# Designing a minibinder against a bacterial DNA methyltransferase

A tryptophan, with its broad ring and hydrogen-bonding NH, is the most distinctive residue at this site on a bacterial methylated-DNA--[protein]-cysteine S-methyltransferase. Nearby lie a short loop and a helix bearing leucines and acidic side chains. Structures and binding effects here all come from computation, and none is measured.

Target: MFNIGGCSFPGVSRELPVSENYRKIWEVVRRIPPGKVATYGQVARLAGLGGQARMAGYALHAAPEEIGIPWHRVINARGQISLPRENGQYDLQKTLLEAEGIVFRNETVDLQRYRWRPEQENN

Starting binder, 68 residues: MIDIEEFLSMSSKEQQRYLFRLMKRYVKEKRKGENADEEELREIKAELEFIHEKASTKIARMFLNVIN

In silico complex, binder last:
Amino acid sequence: MFNIGGCSFPGVSRELPVSENYRKIWEVVRRIPPGKVATYGQVARLAGLGGQARMAGYALHAAPEEIGIPWHRVINARGQISLPRENGQYDLQKTLLEAEGIVFRNETVDLQRYRWRPEQENN
Amino acid sequence: MIDIEEFLSMSSKEQQRYLFRLMKRYVKEKRKGENADEEELREIKAELEFIHEKASTKIARMFLNVIN
Repeated sequence: MFNIGGCSFPGVSRELPVSENYRKIWEVVRRIPPGKVATYGQVARLAGLGGQARMAGYALHAAPEEIGIPWHRVINARGQISLPRENGQYDLQKTLLEAEGIVFRNETVDLQRYRWRPEQENN
Repeated sequence: MIDIEEFLSMSSKEQQRYLFRLMKRYVKEKRKGENADEEELREIKAELEFIHEKASTKIARMFLNVIN
């Protein structure tokens, strides 16, 4: 079946390209300053993908290493690292955040203190 | 400062543990704020730089990116 006109047709169930959504998420994550964190839901919302916090997680997992986004600055809504402890990924993310001055208490980041608030950035 | 031949002879797991120990020392000292031993911080950073230059480990690069 040929694509006439090179466009998606109306009325067909259409999913946005995964790479386009991922790029939107990566651009938001790139803005998180050192010493601050964002939640997956916050990142998804800022990327125009509200309600898709799981998509933000997938995008961070899929990020090519060479684009160098600060994936370590994204945590869950409870202020906790979501990565498993068994493969060293948890400890890596925690160590990176601690090096930026974030303090964990009972494996939890105080989101009131450390959550990125982009509405307060200088224009 | 570690001998680079010694470091390169370690398994990947041992290299990772060594780098994490360096970084944990850095974080612990940095948390002292004004009371931090600046020479200790400088020595740890220099060792991470040395390992990155000679062995090009991903973990050392990531640690240096957050320190600098």

The binder faces the target with helix 2 (including positions 16 to 31) and helix 4 (including 58 to 66). Each design is compared with the parent, the best design so far. Mutations always refer to the binder.

## Design 1: V27H, K58H, V66E

The binder's Val27 rests on target Glu98 and Ala99, its Lys58 pairs with Glu65, and its Val66 lies against Leu96, Ala99 and Glu100. True or false: these mutations would cost it binding.

Result: True, much predicted binding is lost, and the parent stays. No reliable pose emerges. Placing a glutamate beside target Glu100 could cause repulsion, but the three effects cannot be separated.

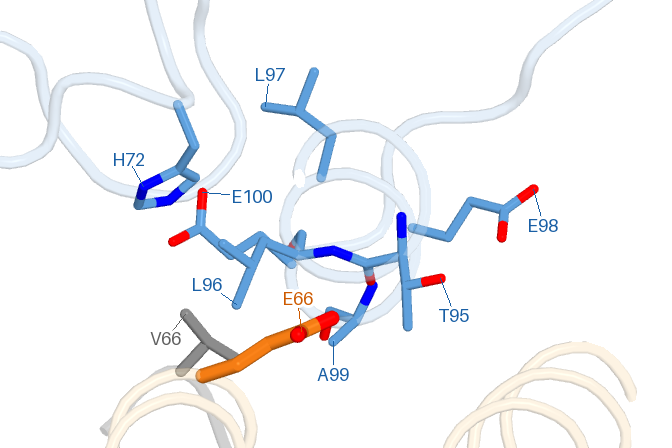
V66E is overlaid on the parent's pose near target Leu96, Ala99 and Glu100, with the old side chain gray, the new one orange and target residues blue. Throughout, dashed lines are the polar contacts of just the one model drawn; the text goes by what most predictions agree on, which may be fewer bonds.

## Design 2: K58T

Binder Lys58 forms a salt bridge with target Glu65. What is the binding outcome of K58T?

Result: No meaningful shift is predicted, and the parent stays. Thr58 only grazes Glu65, while binder Lys24 loses its bonds to target Thr95 and Glu98. These polar links appear dispensable.

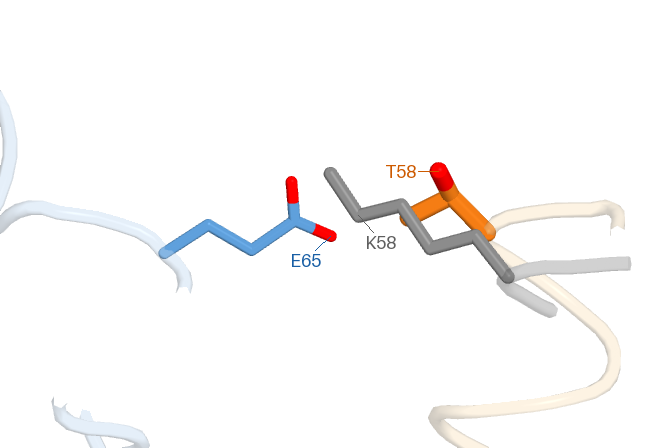
K58T is shown beside target Glu65.

## Design 3: K24I, R31H, K58Y

Binder Lys24 bonds to target Thr95 and Glu98, Arg31 to Glu98, and Lys58 to Glu65. Do these replacements compromise binding?

Result: Yes, predicted binding is compromised, so they are dropped. The model cannot place the binder with confidence. Removing three positive charges facing an acidic surface may be too much at once.

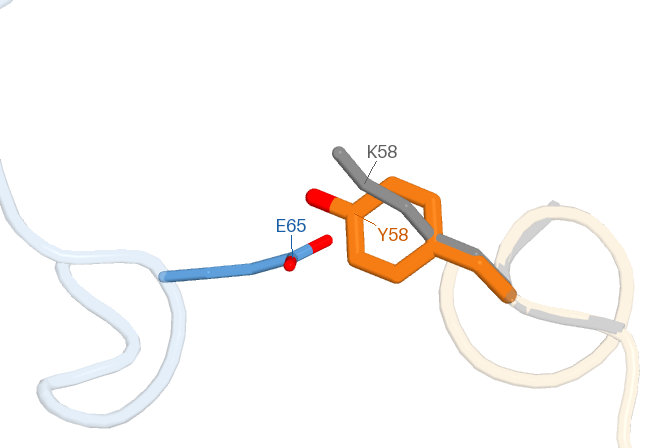
K58Y is overlaid on the parent's pose beside target Glu65.

## Design 4: R31H, K58N, V66H

Binder Arg31 and Lys58 pair with target Glu98 and Glu65, while Val66 touches Leu96, Ala99 and Glu100. Would these mutations make binding worse or better?

Result: Worse, by prediction, and the parent stands. The pose is uncertain, so lost charges and a bulkier residue 66 both remain suspects.

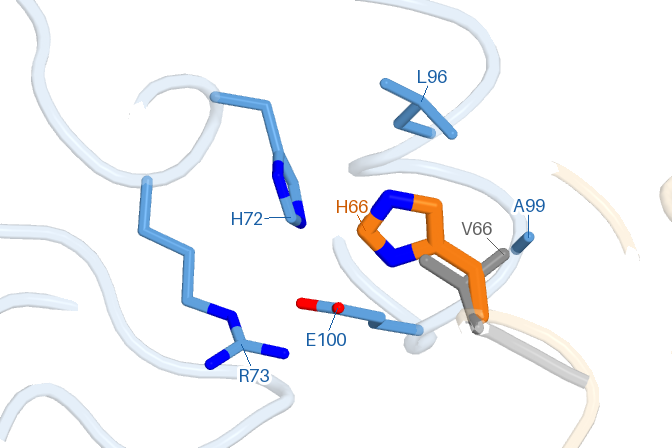
V66H is overlaid on the parent's pose near target His72, Leu96, Ala99 and Glu100.

## Design 5: V66I

Binder Val66 sits against target Leu96, Ala99 and Glu100. Does V66I disrupt the association?

Result: Yes, the modelled association weakens, and valine stays. Isoleucine adds just one carbon, and without a dependable pose the contacts cannot explain the loss.

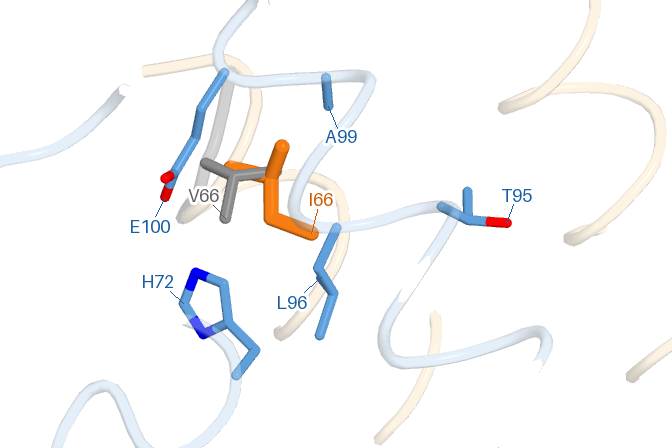
V66I is overlaid on the parent's pose near target Leu96, Ala99 and Glu100.

## Design 6: K24L, R31Q, F63I

Binder Lys24 and Arg31 both pair with target Glu98, Lys24 also bonds to Thr95, and Phe63 covers Leu92, Thr95 and Leu96. True or false: these mutations would cost binding.

Result: True, predicted binding falls, and none is kept. No convincing pose forms. Losing the salt bridges, the aromatic ring or both could be responsible.

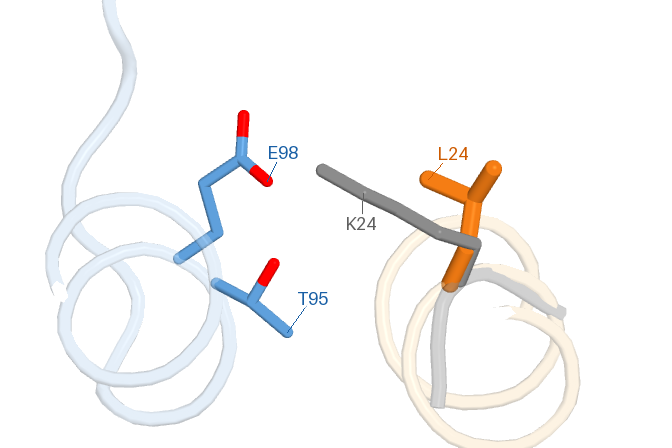
K24L is overlaid on the parent's pose beside target Thr95 and Glu98.

## Design 7: V27R

Binder Val27 nestles against target Glu98 and Ala99. What is the binding outcome of V27R?

Result: A predicted reduction, so valine remains. The pose is unreliable. Although Glu98 offers an opposite charge, arginine may be too large or polar for the spot over Ala99.

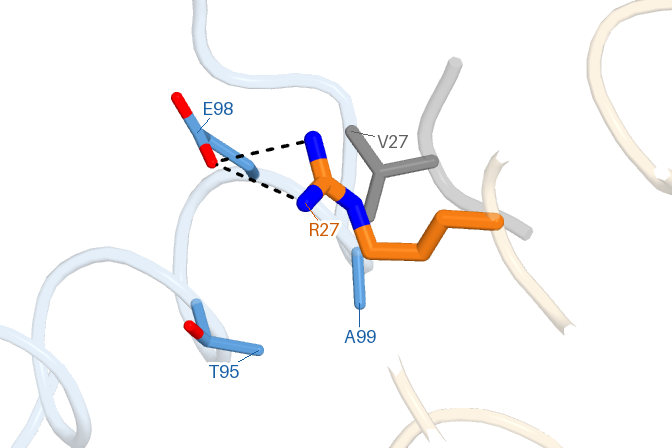
V27R is shown with target Thr95, Glu98 and Ala99.

## Design 8: F20R

Binder Phe20 lies across target Asp91 and Leu92. Does F20R compromise binding?

Result: It doesn't; predicted binding strengthens, and this becomes the parent. Arg20 forms a salt bridge with Asp91, and binder Ile59 now meets Leu92. The binder's Lys24 hydrogen bond to Thr95 and Arg31 salt bridge to Glu98 disappear. The new charge pair, or relief from a rigid ring, may explain the gain.

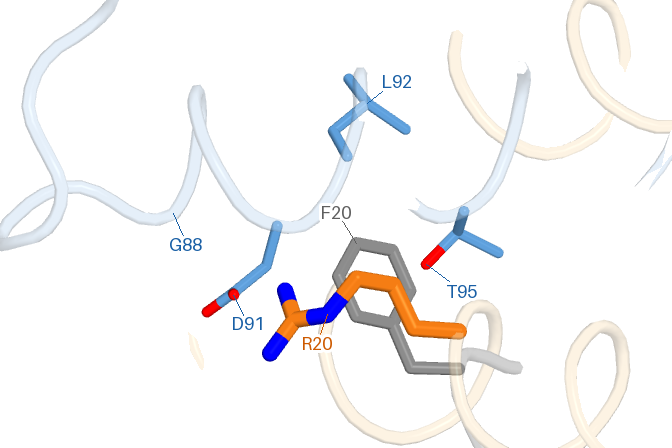
F20R is shown with target Gly88, Asp91, Leu92 and Thr95.

## Design 9: F63H

Binder Phe63 covers target Leu92, Thr95 and Leu96. Would F63H make binding worse or better?

Result: Far worse in the prediction, and it is discarded. No trustworthy pose remains. Histidine's smaller, more polar ring is probably a poor partner for the leucines.

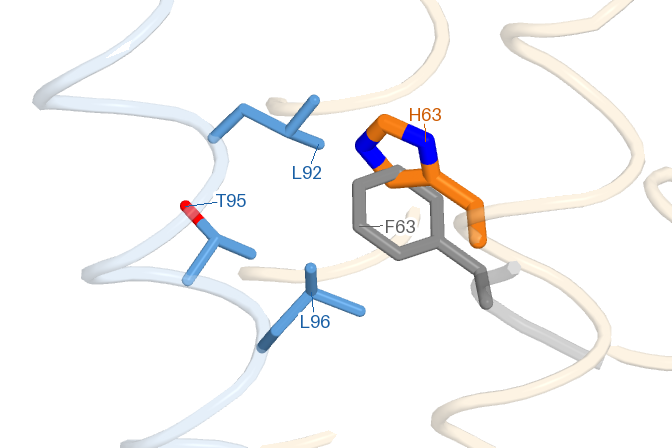
F63H is overlaid on the parent's pose near target Leu92, Thr95 and Leu96.

## Design 10: R20F, M62Q

Binder Arg20 pairs with target Asp91, and Met62 contacts Trp71 and Leu96. Do these mutations disrupt the association?

Result: Yes, the computed association weakens, and the parent holds. Phe20 returns to Asp91 and Leu92, Gln62 only brushes Trp71 and the leucines, and binder Ile59 leaves Leu92. Undoing the previous gain could account for the loss, leaving glutamine's role unclear.

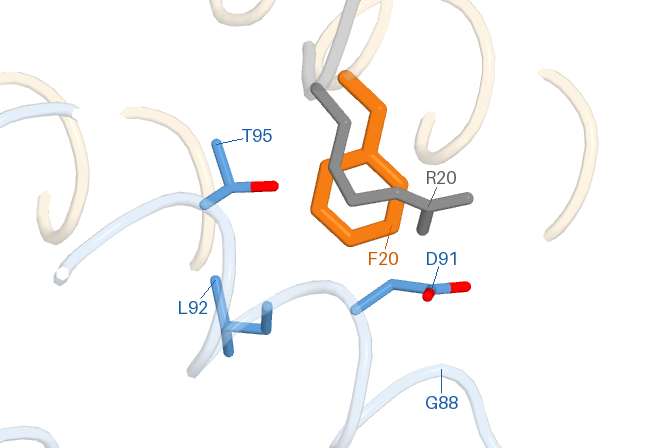
R20F is shown with target Gly88, Asp91, Leu92 and Thr95.

## Design 11: R20L

Binder Arg20 makes its salt bridge to target Asp91. True or false: R20L would cost binding.

Result: False; it gains predicted binding and becomes the parent. Leu20 fits against Asp91, Leu92 and Thr95. Since leucine beats arginine, which beats phenylalanine, aliphatic fit seems to matter more here than charge.

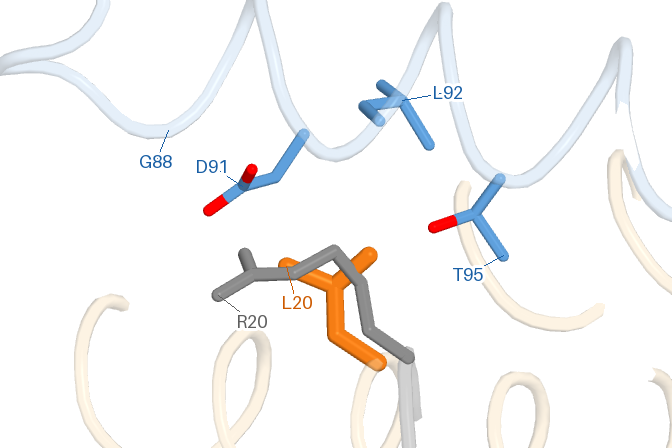
R20L is shown with target Gly88, Asp91, Leu92 and Thr95.

## Design 12: V27I, R31I, V66A

Binder Val27 touches target Glu98 and Ala99, Arg31 again pairs with Glu98, and Val66 meets Leu96, Ala99 and Glu100. What is the binding outcome of changing all three?

Result: A large predicted reduction, so the parent stays. Ile27 keeps valine's contacts, but Ile31 finds no steady partner and Ala66 hardly reaches the target. Binder Lys58 also loses its salt bridge to Glu65. Thinner contact at both 31 and 66 is a plausible cause.

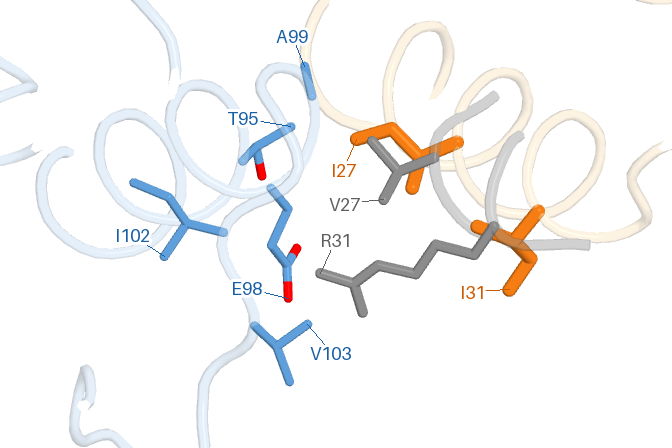
V27I and R31I are shown near target Thr95, Glu98 and Ala99.

## Design 13: K30Q

Binder Lys30 has no lasting contact with the target. Does K30Q compromise binding?

Result: No, predicted binding is about the same, and the parent is unchanged. Gln30 skims target Ala99, and binder Arg61 gains a salt bridge to Glu65. These peripheral contacts apparently add little.

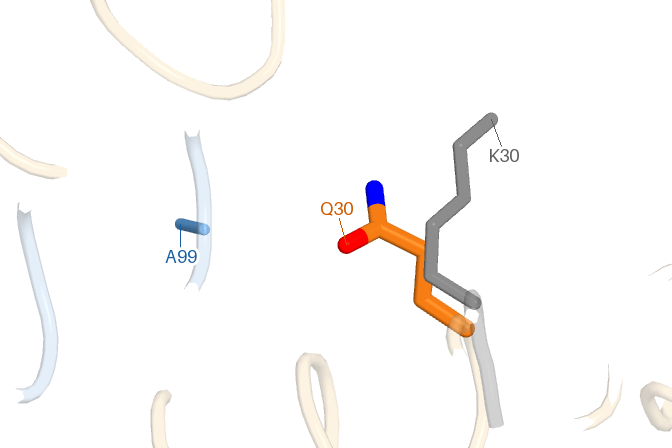
K30Q is shown beside target Ala99.

## Design 14: K30Q, M62D

Binder Lys30 still lacks a partner, while Met62 leans on target Trp71 and Leu96. Would these mutations make binding worse or better?

Result: Better, as modelled, and both are carried forward. Asp62 hydrogen-bonds to Trp71, presumably at the ring NH, while Gln30 lightly touches Glu98 and Ala99. Binder Gln16 and Arg61 bond to the backbones of target Asn87 and Glu65. Binder Met23 takes over from Phe63 on Leu92, and the Lys58 salt bridge goes. Because K30Q alone changes little in the same parent, M62D is the likely source of the gain.

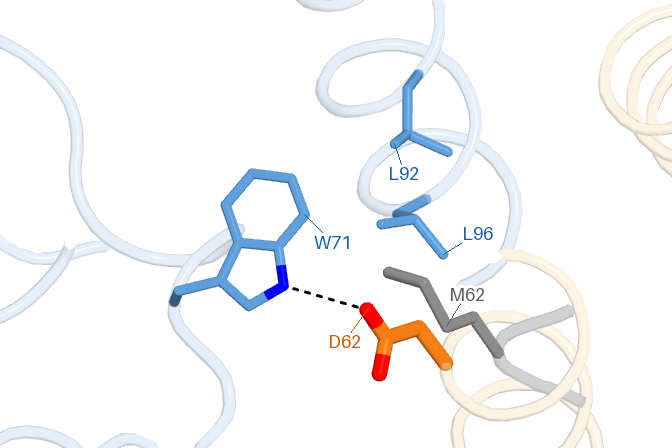
M62D is shown with target Trp71, Leu92 and Leu96.

## Design 15: F63W

Binder Phe63 now rests on target Leu96 and Ala99. Does F63W disrupt the association?

Result: Yes, severely in the prediction, so phenylalanine stays. The binder has no credible pose. Tryptophan may be too large, and like histidine it brings a polar NH to a greasy patch.

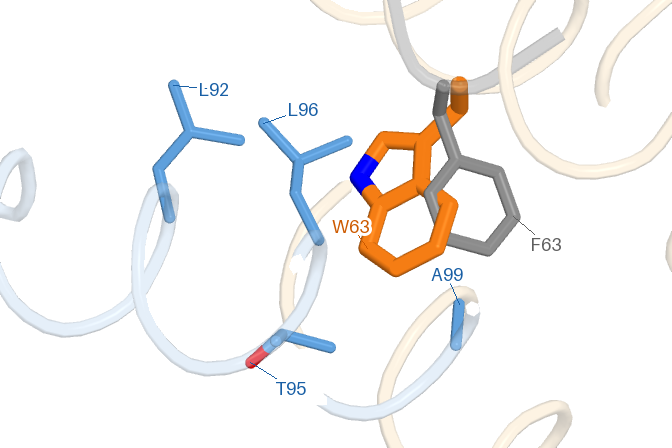
F63W is shown with target Leu92, Thr95, Leu96 and Ala99.

## Design 16: R31I, I59L, V66I

Binder Arg31 pairs with target Glu98, Ile59 touches Leu92, and Val66 meets Ala99 and Glu100. True or false: these mutations would cost binding.

Result: True, predicted binding drops sharply, and the parent remains. The pose is too uncertain to assign blame, though every design replacing Arg31 has so far lost ground.

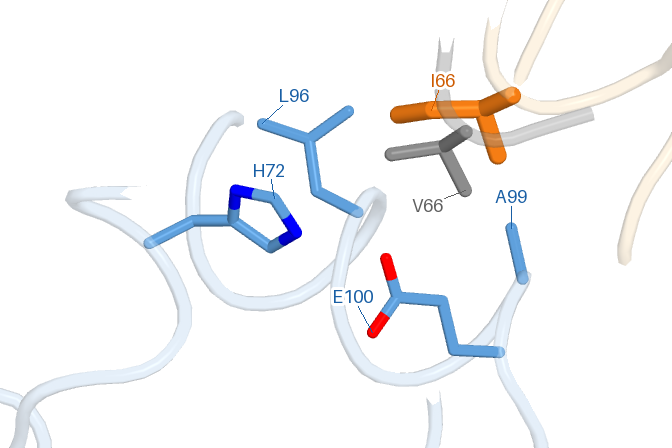
V66I is shown with target His72, Leu96, Ala99 and Glu100.

## Design 17: L41M, K58T, I59A

Binder Leu41, in helix 3, makes no steady target contact, while Lys58 touches target Glu65 and Ile59 touches Leu92. What is the binding outcome of these mutations?

Result: A predicted improvement, making this the parent. Thr58 and Ala59 keep the same partners, and Met41 still has none. Binder Leu20 reaches target Gly88 and Gln30 bonds to the Ala99 backbone, while the Gln16 bond to Asn87 and the Met23 contact with Thr95 lapse. Smaller side chains may let helix 4 settle better, but no mutation is isolated here.

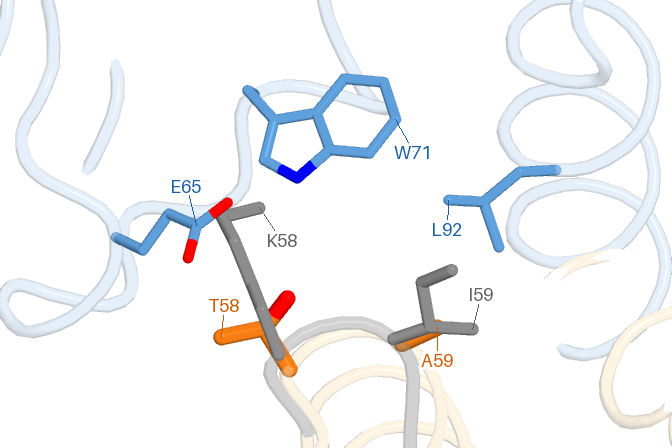
K58T and I59A are shown with target Glu65, Trp71 and Leu92.

## Design 18: V66I

Binder Val66 contacts target Ala99 and Glu100. Does V66I compromise binding in this parent?

Result: No, predicted binding is intact but no better, so valine stays. Ile66 additionally reaches His72 and Leu96. The same mutation hurts in design 5, suggesting that tolerance depends on the surrounding interface.

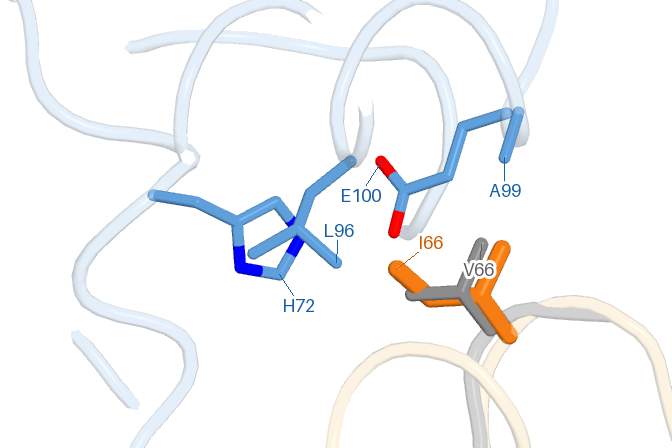
V66I is shown with target His72, Leu96, Ala99 and Glu100.

## Design 19: L8K, Q16M, E43A

Binder Leu8, in helix 1, and Glu43 have no steady target contacts, while Gln16 brushes target Asn87, Gly88, Gln89 and Leu92. Would these mutations make binding worse or better?

Result: Better, by prediction, and all three are kept. Met16 settles on Gly88, where the absence of a side chain leaves backbone accessible. Lys8 and Ala43 find no partners, but they make the binder more positive, which could suit this acidic site. The credit cannot be divided.

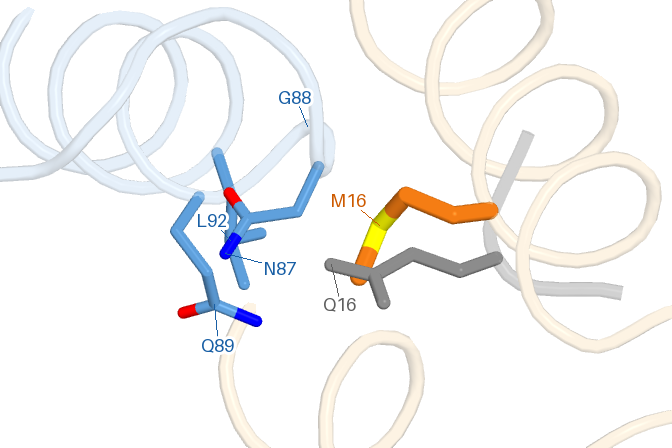
Q16M is shown with target Asn87, Gly88, Gln89 and Leu92.

## What the target wants

Design 19 is the best overall, with a confidently modelled interface and far better predicted binding than the start.

Final binder: MIDIEEFKSMSSKEQMRYLLRLMKRYVKEQRKGENADEEEMRAIKAELEFIHEKASTTAARDFLNVIN

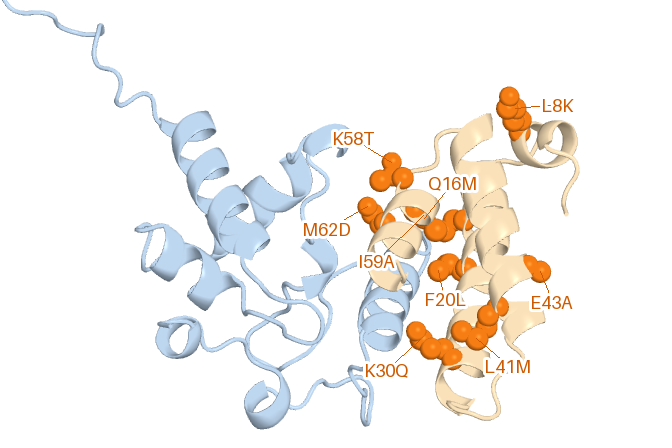
The final complex is shown with the target pale blue, the binder pale orange and side chains that differ from the start as orange spheres.

The predictions favor nonpolar cover along the target helix carrying Leu92, Leu96 and Ala99. On the binder, that means leucine at 20, phenylalanine at 63 and compact valines at 27 and 66, with Met23 also meeting Leu92. Met16 on target Gly88 and small residues at 58 and 59 belong to improved designs, though their individual value is unresolved.

Around this core, the predictions favor binder Asp62 as a hydrogen-bond acceptor for target Trp71. Binder Lys24 and Arg31 end up paired with target Asp91 and Glu98, while Thr58 and Arg61 hydrogen-bond to Glu65. The salt bridge from position 58 appears optional.

The predictions argue against histidine or tryptophan at 63, arginine at 27 and extra bulk at 66, where isoleucine is neutral at best. They also caution against removing several positive charges together or replacing Arg31, although that residue is never changed alone.